Mutations in a minibinder against a Weeksellaceae NAD(P)-binding domain-containing protein

The starting design is a 65-residue minibinder modeled against an NAD(P)-binding domain-containing protein from Weeksellaceae, possibly a single domain of that protein. All structures and binding effects described here are inferred by computation, and none has been observed experimentally.

Target sequence: MKNVTLIGASGFVGTAILNELLAKGHRVTAVVRNPEKISASSPNLSVVKADVADTNALVDACKGKDAVISAYNPGWSNPNIYEETLRNYPLILDAVKKSGVKRLLCVGGAGTLFCAPGLRWLTRALSLMPSWEVFGHWASSI

Starting binder sequence: QNRALVVRYPGGMEVYFIFKGDGSLAAAADSEEELPLEDAEKLLSDEDDRELFSILSKAVKRASQ

The binder's first strand runs alongside a target strand, with binder A4, V6 and R8 forming backbone hydrogen bonds to target G108, C106 and L104. Its second helix lies across the target helix that carries F12, I17, E20 and L21. Elsewhere, binder Y16 and A29 rest against target W121. The starting design is the initial running best, and each trial is made on the running best and compared with it.

Trial 1. Computed for E51F: much weaker binding to the target. Binder E51, in the second helix, forms a hydrogen bond with target H26, which lies in a loop. Phenylalanine has no polar group to keep this bond, and the variant cannot be placed reliably on the target. The lost polar pairing is a plausible cause, and the mutation is discarded.

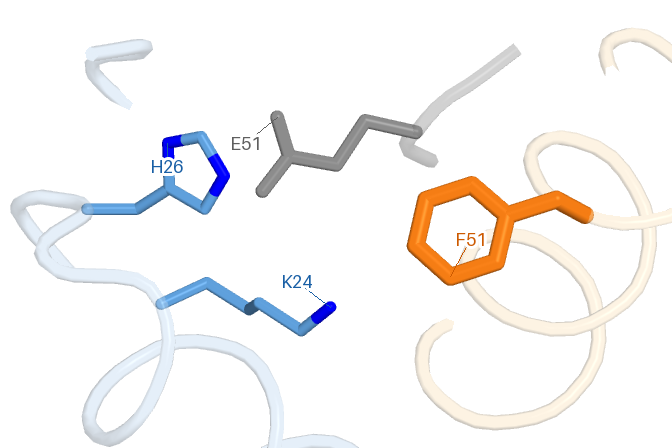
E51F, laid onto the earlier design's pose near target K24 and H26, with the old side chain in gray, the new one in orange and target residues in blue. Dashes in these pictures mark polar contacts in a single prediction; only those that persist from model to model count as bonds in the text.

Trial 2. Modeling suggests that, upon L52Q, the binder loses much of its affinity for the target. Binder L52, also in the second helix, only grazes target L21 and A67, yet with glutamine no dependable binding arrangement emerges. Both target residues are nonpolar, so an amide here may give up its hydrogen bonds to water and find no replacements. Leucine stays.

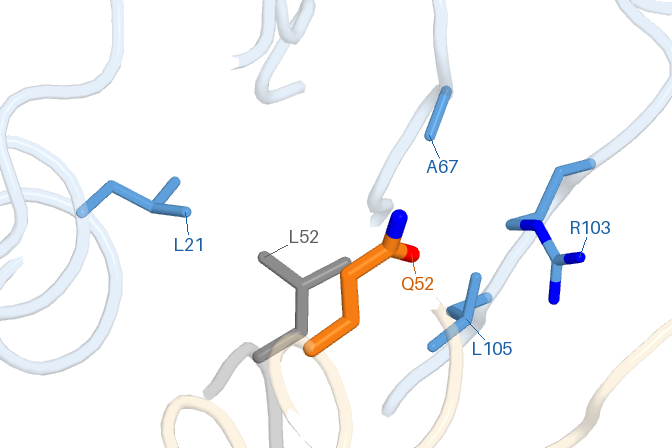
L52Q beside target L21, A67, R103 and L105.

Trial 3. Introduced into this binder, V6G is predicted to be a roughly neutral change for binding. Binder V6, in the first strand, pairs through its backbone with target C106. The glycine variant docks differently, with G6 only brushing target W138. Glycine tends to destabilize strands, which may explain the rearrangement. The similar outcome therefore says little about whether the original pairing tolerates glycine, and the mutation is not adopted.

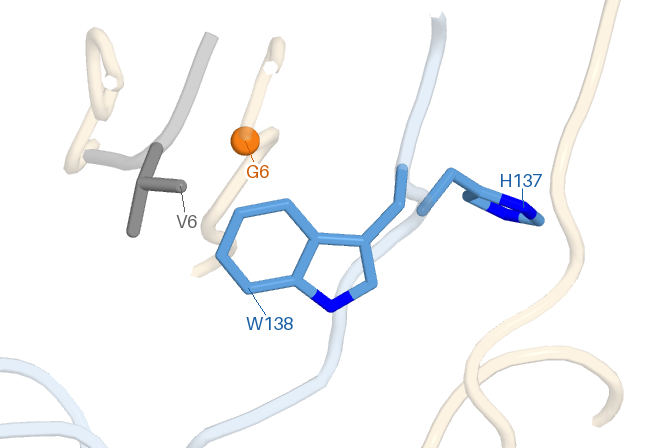
V6G near target H137 and W138, with the old binder laid onto the new pose.

Trial 4. Scoring of A4L against the target places its predicted binding about level with the running best. Binder A4 makes a backbone hydrogen bond with target G108 and sits against target T112 and L113. Leucine keeps the nonpolar contacts, but the binder shifts and the backbone bond disappears. The larger side chain seems to be accommodated at some cost to strand pairing, and alanine is retained.

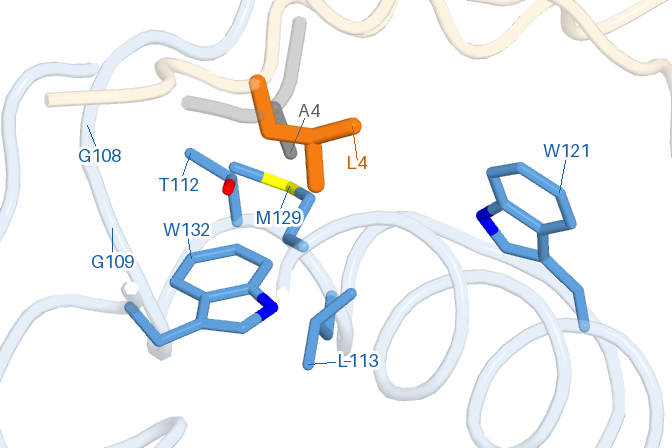
A4L among target G108, G109, T112, L113, W121, M129 and W132.

Trial 5. A4N has essentially no effect on predicted binding. The alanine's contacts with target G108, T112 and L113 are all lost, however, as the binder takes up a different pose in which N4 has no consistent partner. As with leucine, a larger residue disrupts the backbone bond without a computed benefit. The running best is unchanged.

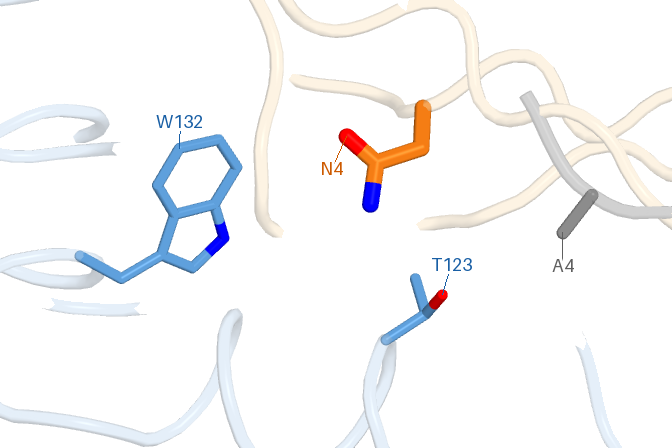
A4N near target T123 and W132, with the old binder laid onto the new pose.

Trial 6. Computed for E51L: weaker binding to the target. Leucine, like phenylalanine, cannot take over the hydrogen bond from binder E51 to target H26, and the variant's placement is again uncertain. The predicted penalty is smaller than for E51F, but a setback with both aliphatic and aromatic replacements suggests that the polar group matters. Glutamate stays.

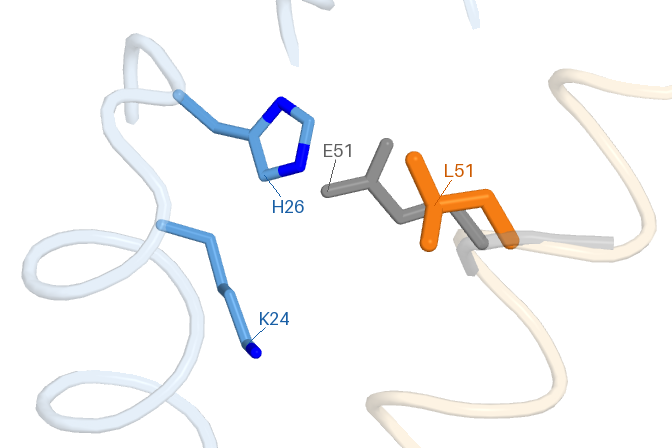
E51L beside target K24 and H26.

Trial 7. Modeling suggests that, upon S31N, the binder gains affinity for the target. Binder S31 lies in a loop and makes only glancing contact with target P117, while N31 holds no persistent contact. The binder shifts so that its N2 gains a backbone hydrogen bond with target A110. Meanwhile, binder Y16, I18 and A29 lose their packing against target A116, M129 and W121, respectively. The benefit may be indirect, arising from strand pairing that now extends toward the binder's N-terminus. The variant becomes the running best.

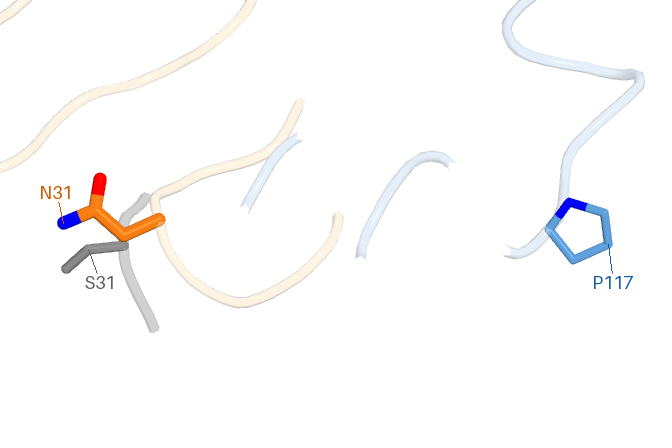
S31N near target P117.

Trial 8. Introduced into this binder, L56E is a large setback for predicted binding. Binder L56 projects from the second helix into a hydrophobic patch formed by target I17, I69, L105 and V107. Glutamate would bury a charge among side chains that cannot compensate for it, which probably explains why no well-defined complex is obtained. The mutation is discarded.

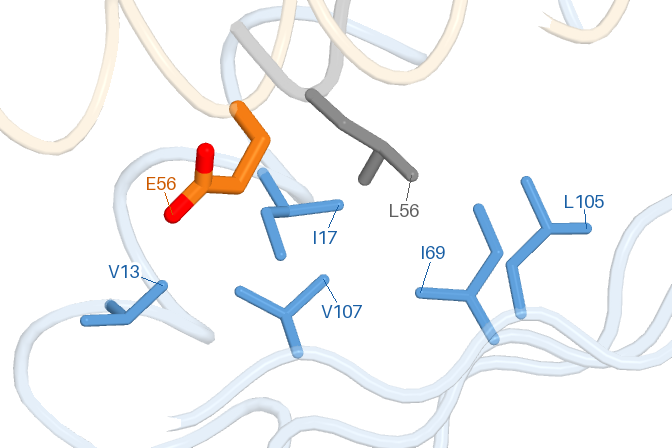
L56E, laid onto the earlier design's pose, with target V13, I17, I69, L105 and V107.

Trial 9. Scoring of P10G against the target leaves predicted binding roughly where the running best has it. Binder P10, just past the first strand, leans on target K102 and R103. Glycine trades this packing for a backbone hydrogen bond with K102. As the binder shifts, its A29 regains target W121, but its N2 loses the bond to target A110 and its R8 no longer packs against target L104. These changes appear to cancel, and proline is kept.

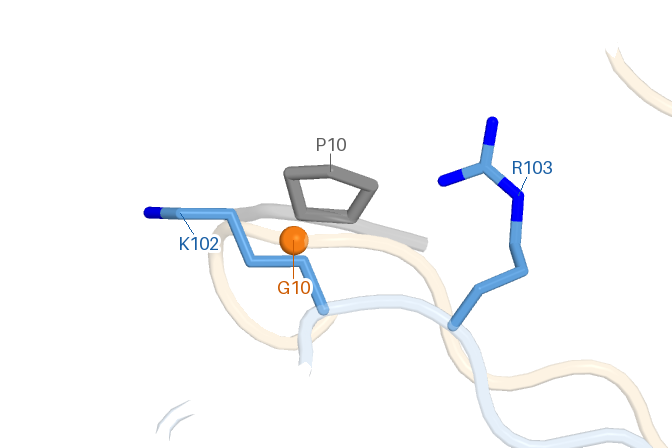
P10G beside target K102 and R103.

Trial 10. D49Q weakens predicted binding. Binder D49, in the second helix, lies against target R103 and forms a salt bridge with it. Glutamine remains polar but is longer and uncharged, and the variant has no trustworthy pose. The result suggests that R103 is better matched by a negative charge than by hydrogen-bonding capacity alone. Aspartate stays.

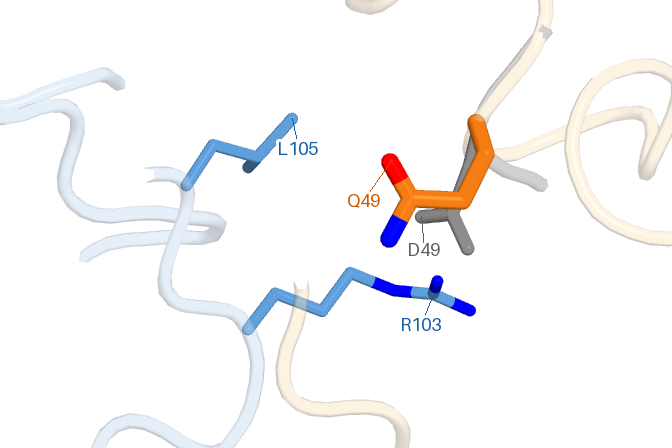
D49Q beside target R103 and L105.

Trial 11. Computed for Y9F: tighter binding to the target. Binder Y9, in the first strand, rests on target R103, whereas F9, which lacks the hydroxyl, makes only marginal contact with target K102. In the shifted pose, binder R3 gains packing against target V13 and G108, and binder L5 moves from target L105 to V107. Binder D48 and L52 lose contacts with target K2. Because the ring itself touches so little, the gain may come from this reseating of the strand. Y9F joins S31N in the running best.

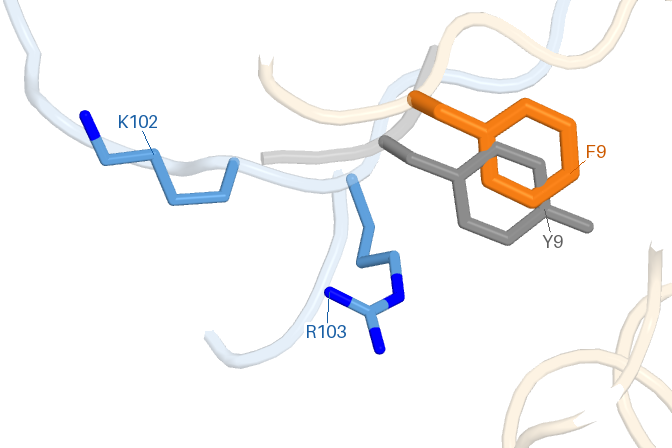
Y9F beside target K102 and R103.

Trial 12. Modeling suggests that, upon E33H, the binder loses affinity for the target. Neither glutamate nor histidine at this loop position makes a lasting target contact. The binder nevertheless shifts: its L5 returns from target V107 to L105, and its V6 and Y16 both lose target L119. The lost packing may contribute, but the contacts do not explain how the mutation causes it. Glutamate is retained.

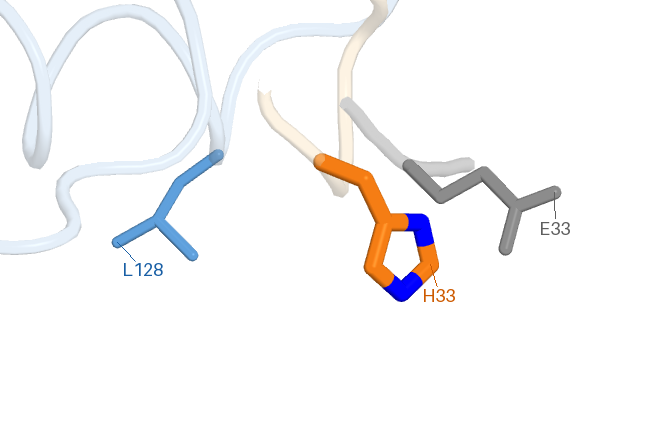
E33H near target L128.

Trial 13. Introduced together into this binder, Q1S and V6F are a predicted improvement for binding. At the N-terminus, binder Q1 lies against target W76, whereas S1 only skims target E133. Binder F6 preserves valine's backbone bond to target C106 and its contact with target L119, and adds packing against C106. Binder Y16 gains a hydrogen bond with target W121, and binder E34 gains contact with target L128. Binder R3, P10 and L56 lose contact with target V13, K102 and V107, respectively. Fuller nonpolar packing by the ring is a reasonable explanation, but neither mutation is tested alone, so the gain belongs to the pair. Both are carried forward.

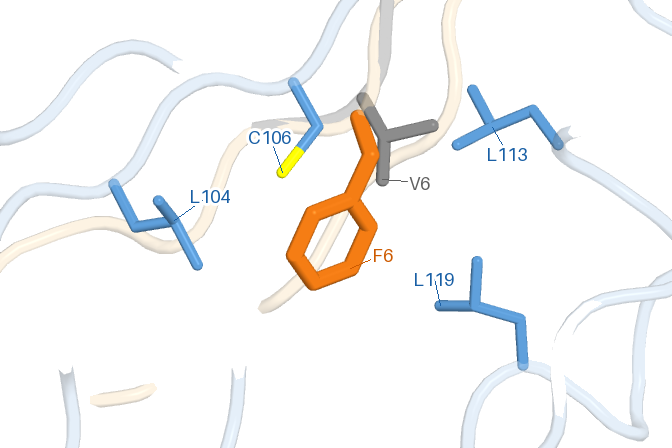
V6F among target L104, C106, L113 and L119.

Trial 14. Scoring of F6A against the target places its predicted binding far below the running best. Alanine keeps the backbone bond to target C106 but gives up the ring's packing against target C106 and L119. The binder shifts, its Y16 loses the hydrogen bond to target W121, and its N2 picks up target W132. In this arrangement, backbone pairing at position 6 appears insufficient without a substantial side chain. The neutral V6G result is compatible with this reading, since it involved an earlier design and a different pose. Phenylalanine stays.

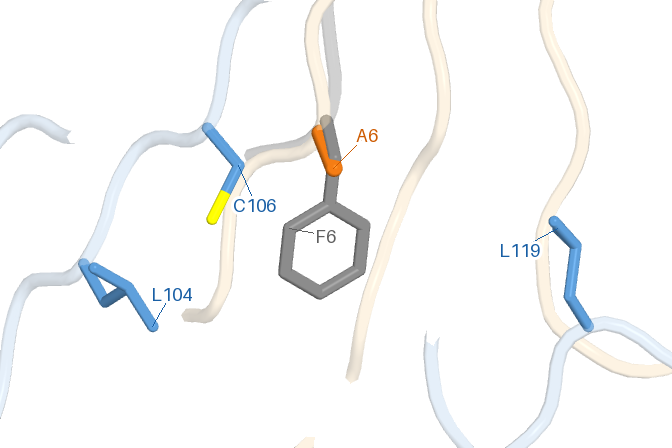
F6A beside target L104, C106 and L119.

Trial 15. L52R greatly weakens predicted binding. In the running best, binder L52 sits against target L105. Arginine keeps that contact but brings a positive charge close to target R103. The binder shifts, gaining contacts from its N2 to target W132 and from its Y16 to target L113 and the A116 backbone. Binder N2, R3 and F6 lose their contacts with target A110, G108 and L119, respectively. Repulsion probably contributes, although the setback with uncharged glutamine points to a broader preference for a nonpolar side chain. The mutation is discarded.

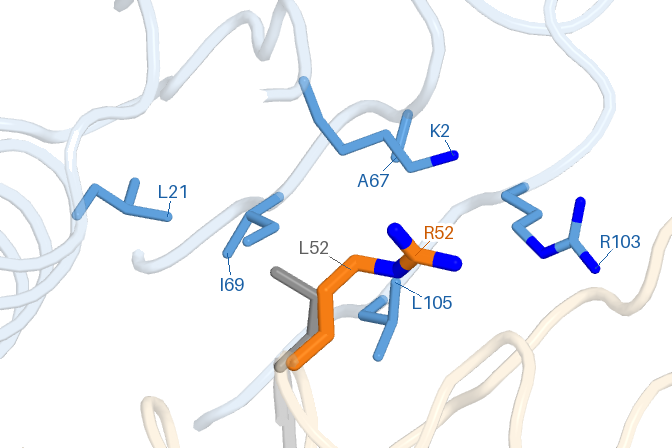
L52R among target K2, L21, A67, I69, R103 and L105.

Trial 16. Computed for E51F, now on the current running best: much weaker binding to the target. This time the variant can be placed, with the ring lying against target K2, K24 and H26. This packing apparently does not replace the hydrogen bond from binder E51 to H26, and the neighboring lysines may also favor an acidic residue. Glutamate is retained.

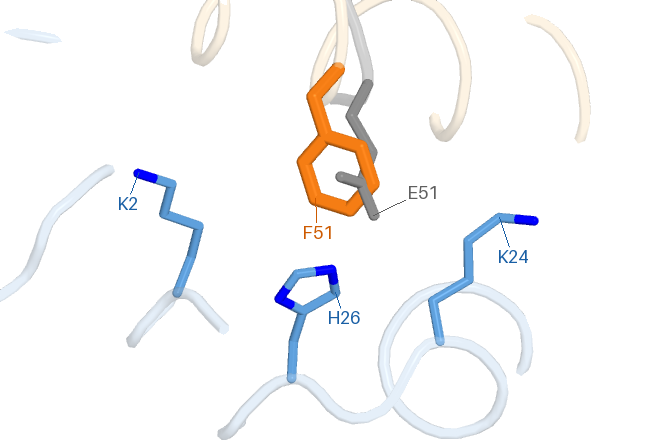
E51F beside target K2, K24 and H26.

The overall best design is that of trial 13, which carries Q1S, V6F, Y9F and S31N. It is predicted to bind far better than the starting design, and its interface is modeled with confidence.

Final binder sequence: SNRALFVRFPGGMEVYFIFKGDGSLAAAADNEEELPLEDAEKLLSDEDDRELFSILSKAVKRASQ

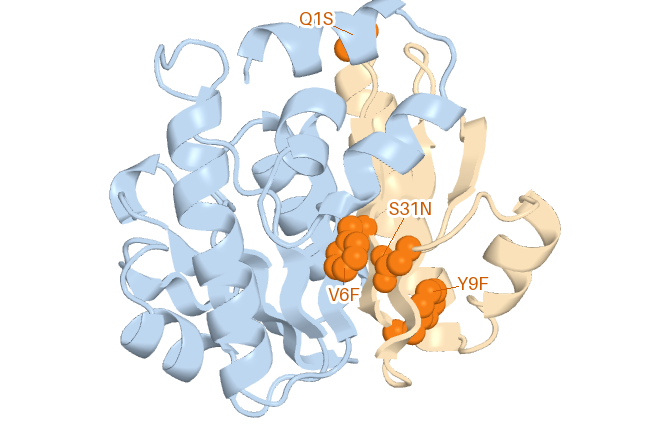
The whole final complex, with the target in pale blue, the binder in pale orange and the side chains that differ from the start as orange spheres.

For this target, the predictions favor a binder strand whose backbone pairs, through positions 2, 4, 6 and 8, with target A110, G108, C106 and L104. Alanine suffices at binder position 4, while position 6 favors a large nonpolar side chain such as phenylalanine against target C106 and L119. Binder Y16 and I18 cover the adjoining surface around target F114, W121 and M129, although neither is varied here. F9 and N31 are also favored, apparently through their influence on how the binder sits.

Along the second helix, the predictions favor leucines at binder positions 52 and 56, facing target L105 and, for position 56, I17 and I69. They also favor acidic residues beside this patch, with binder D49 paired to target R103 and binder E51 to target H26. The changes they disfavor are polar or charged residues at 52, a buried charge at 56, nonpolar residues at 51, loss of the charge at 49, histidine at 33 and reduction of the ring at 6 to alanine.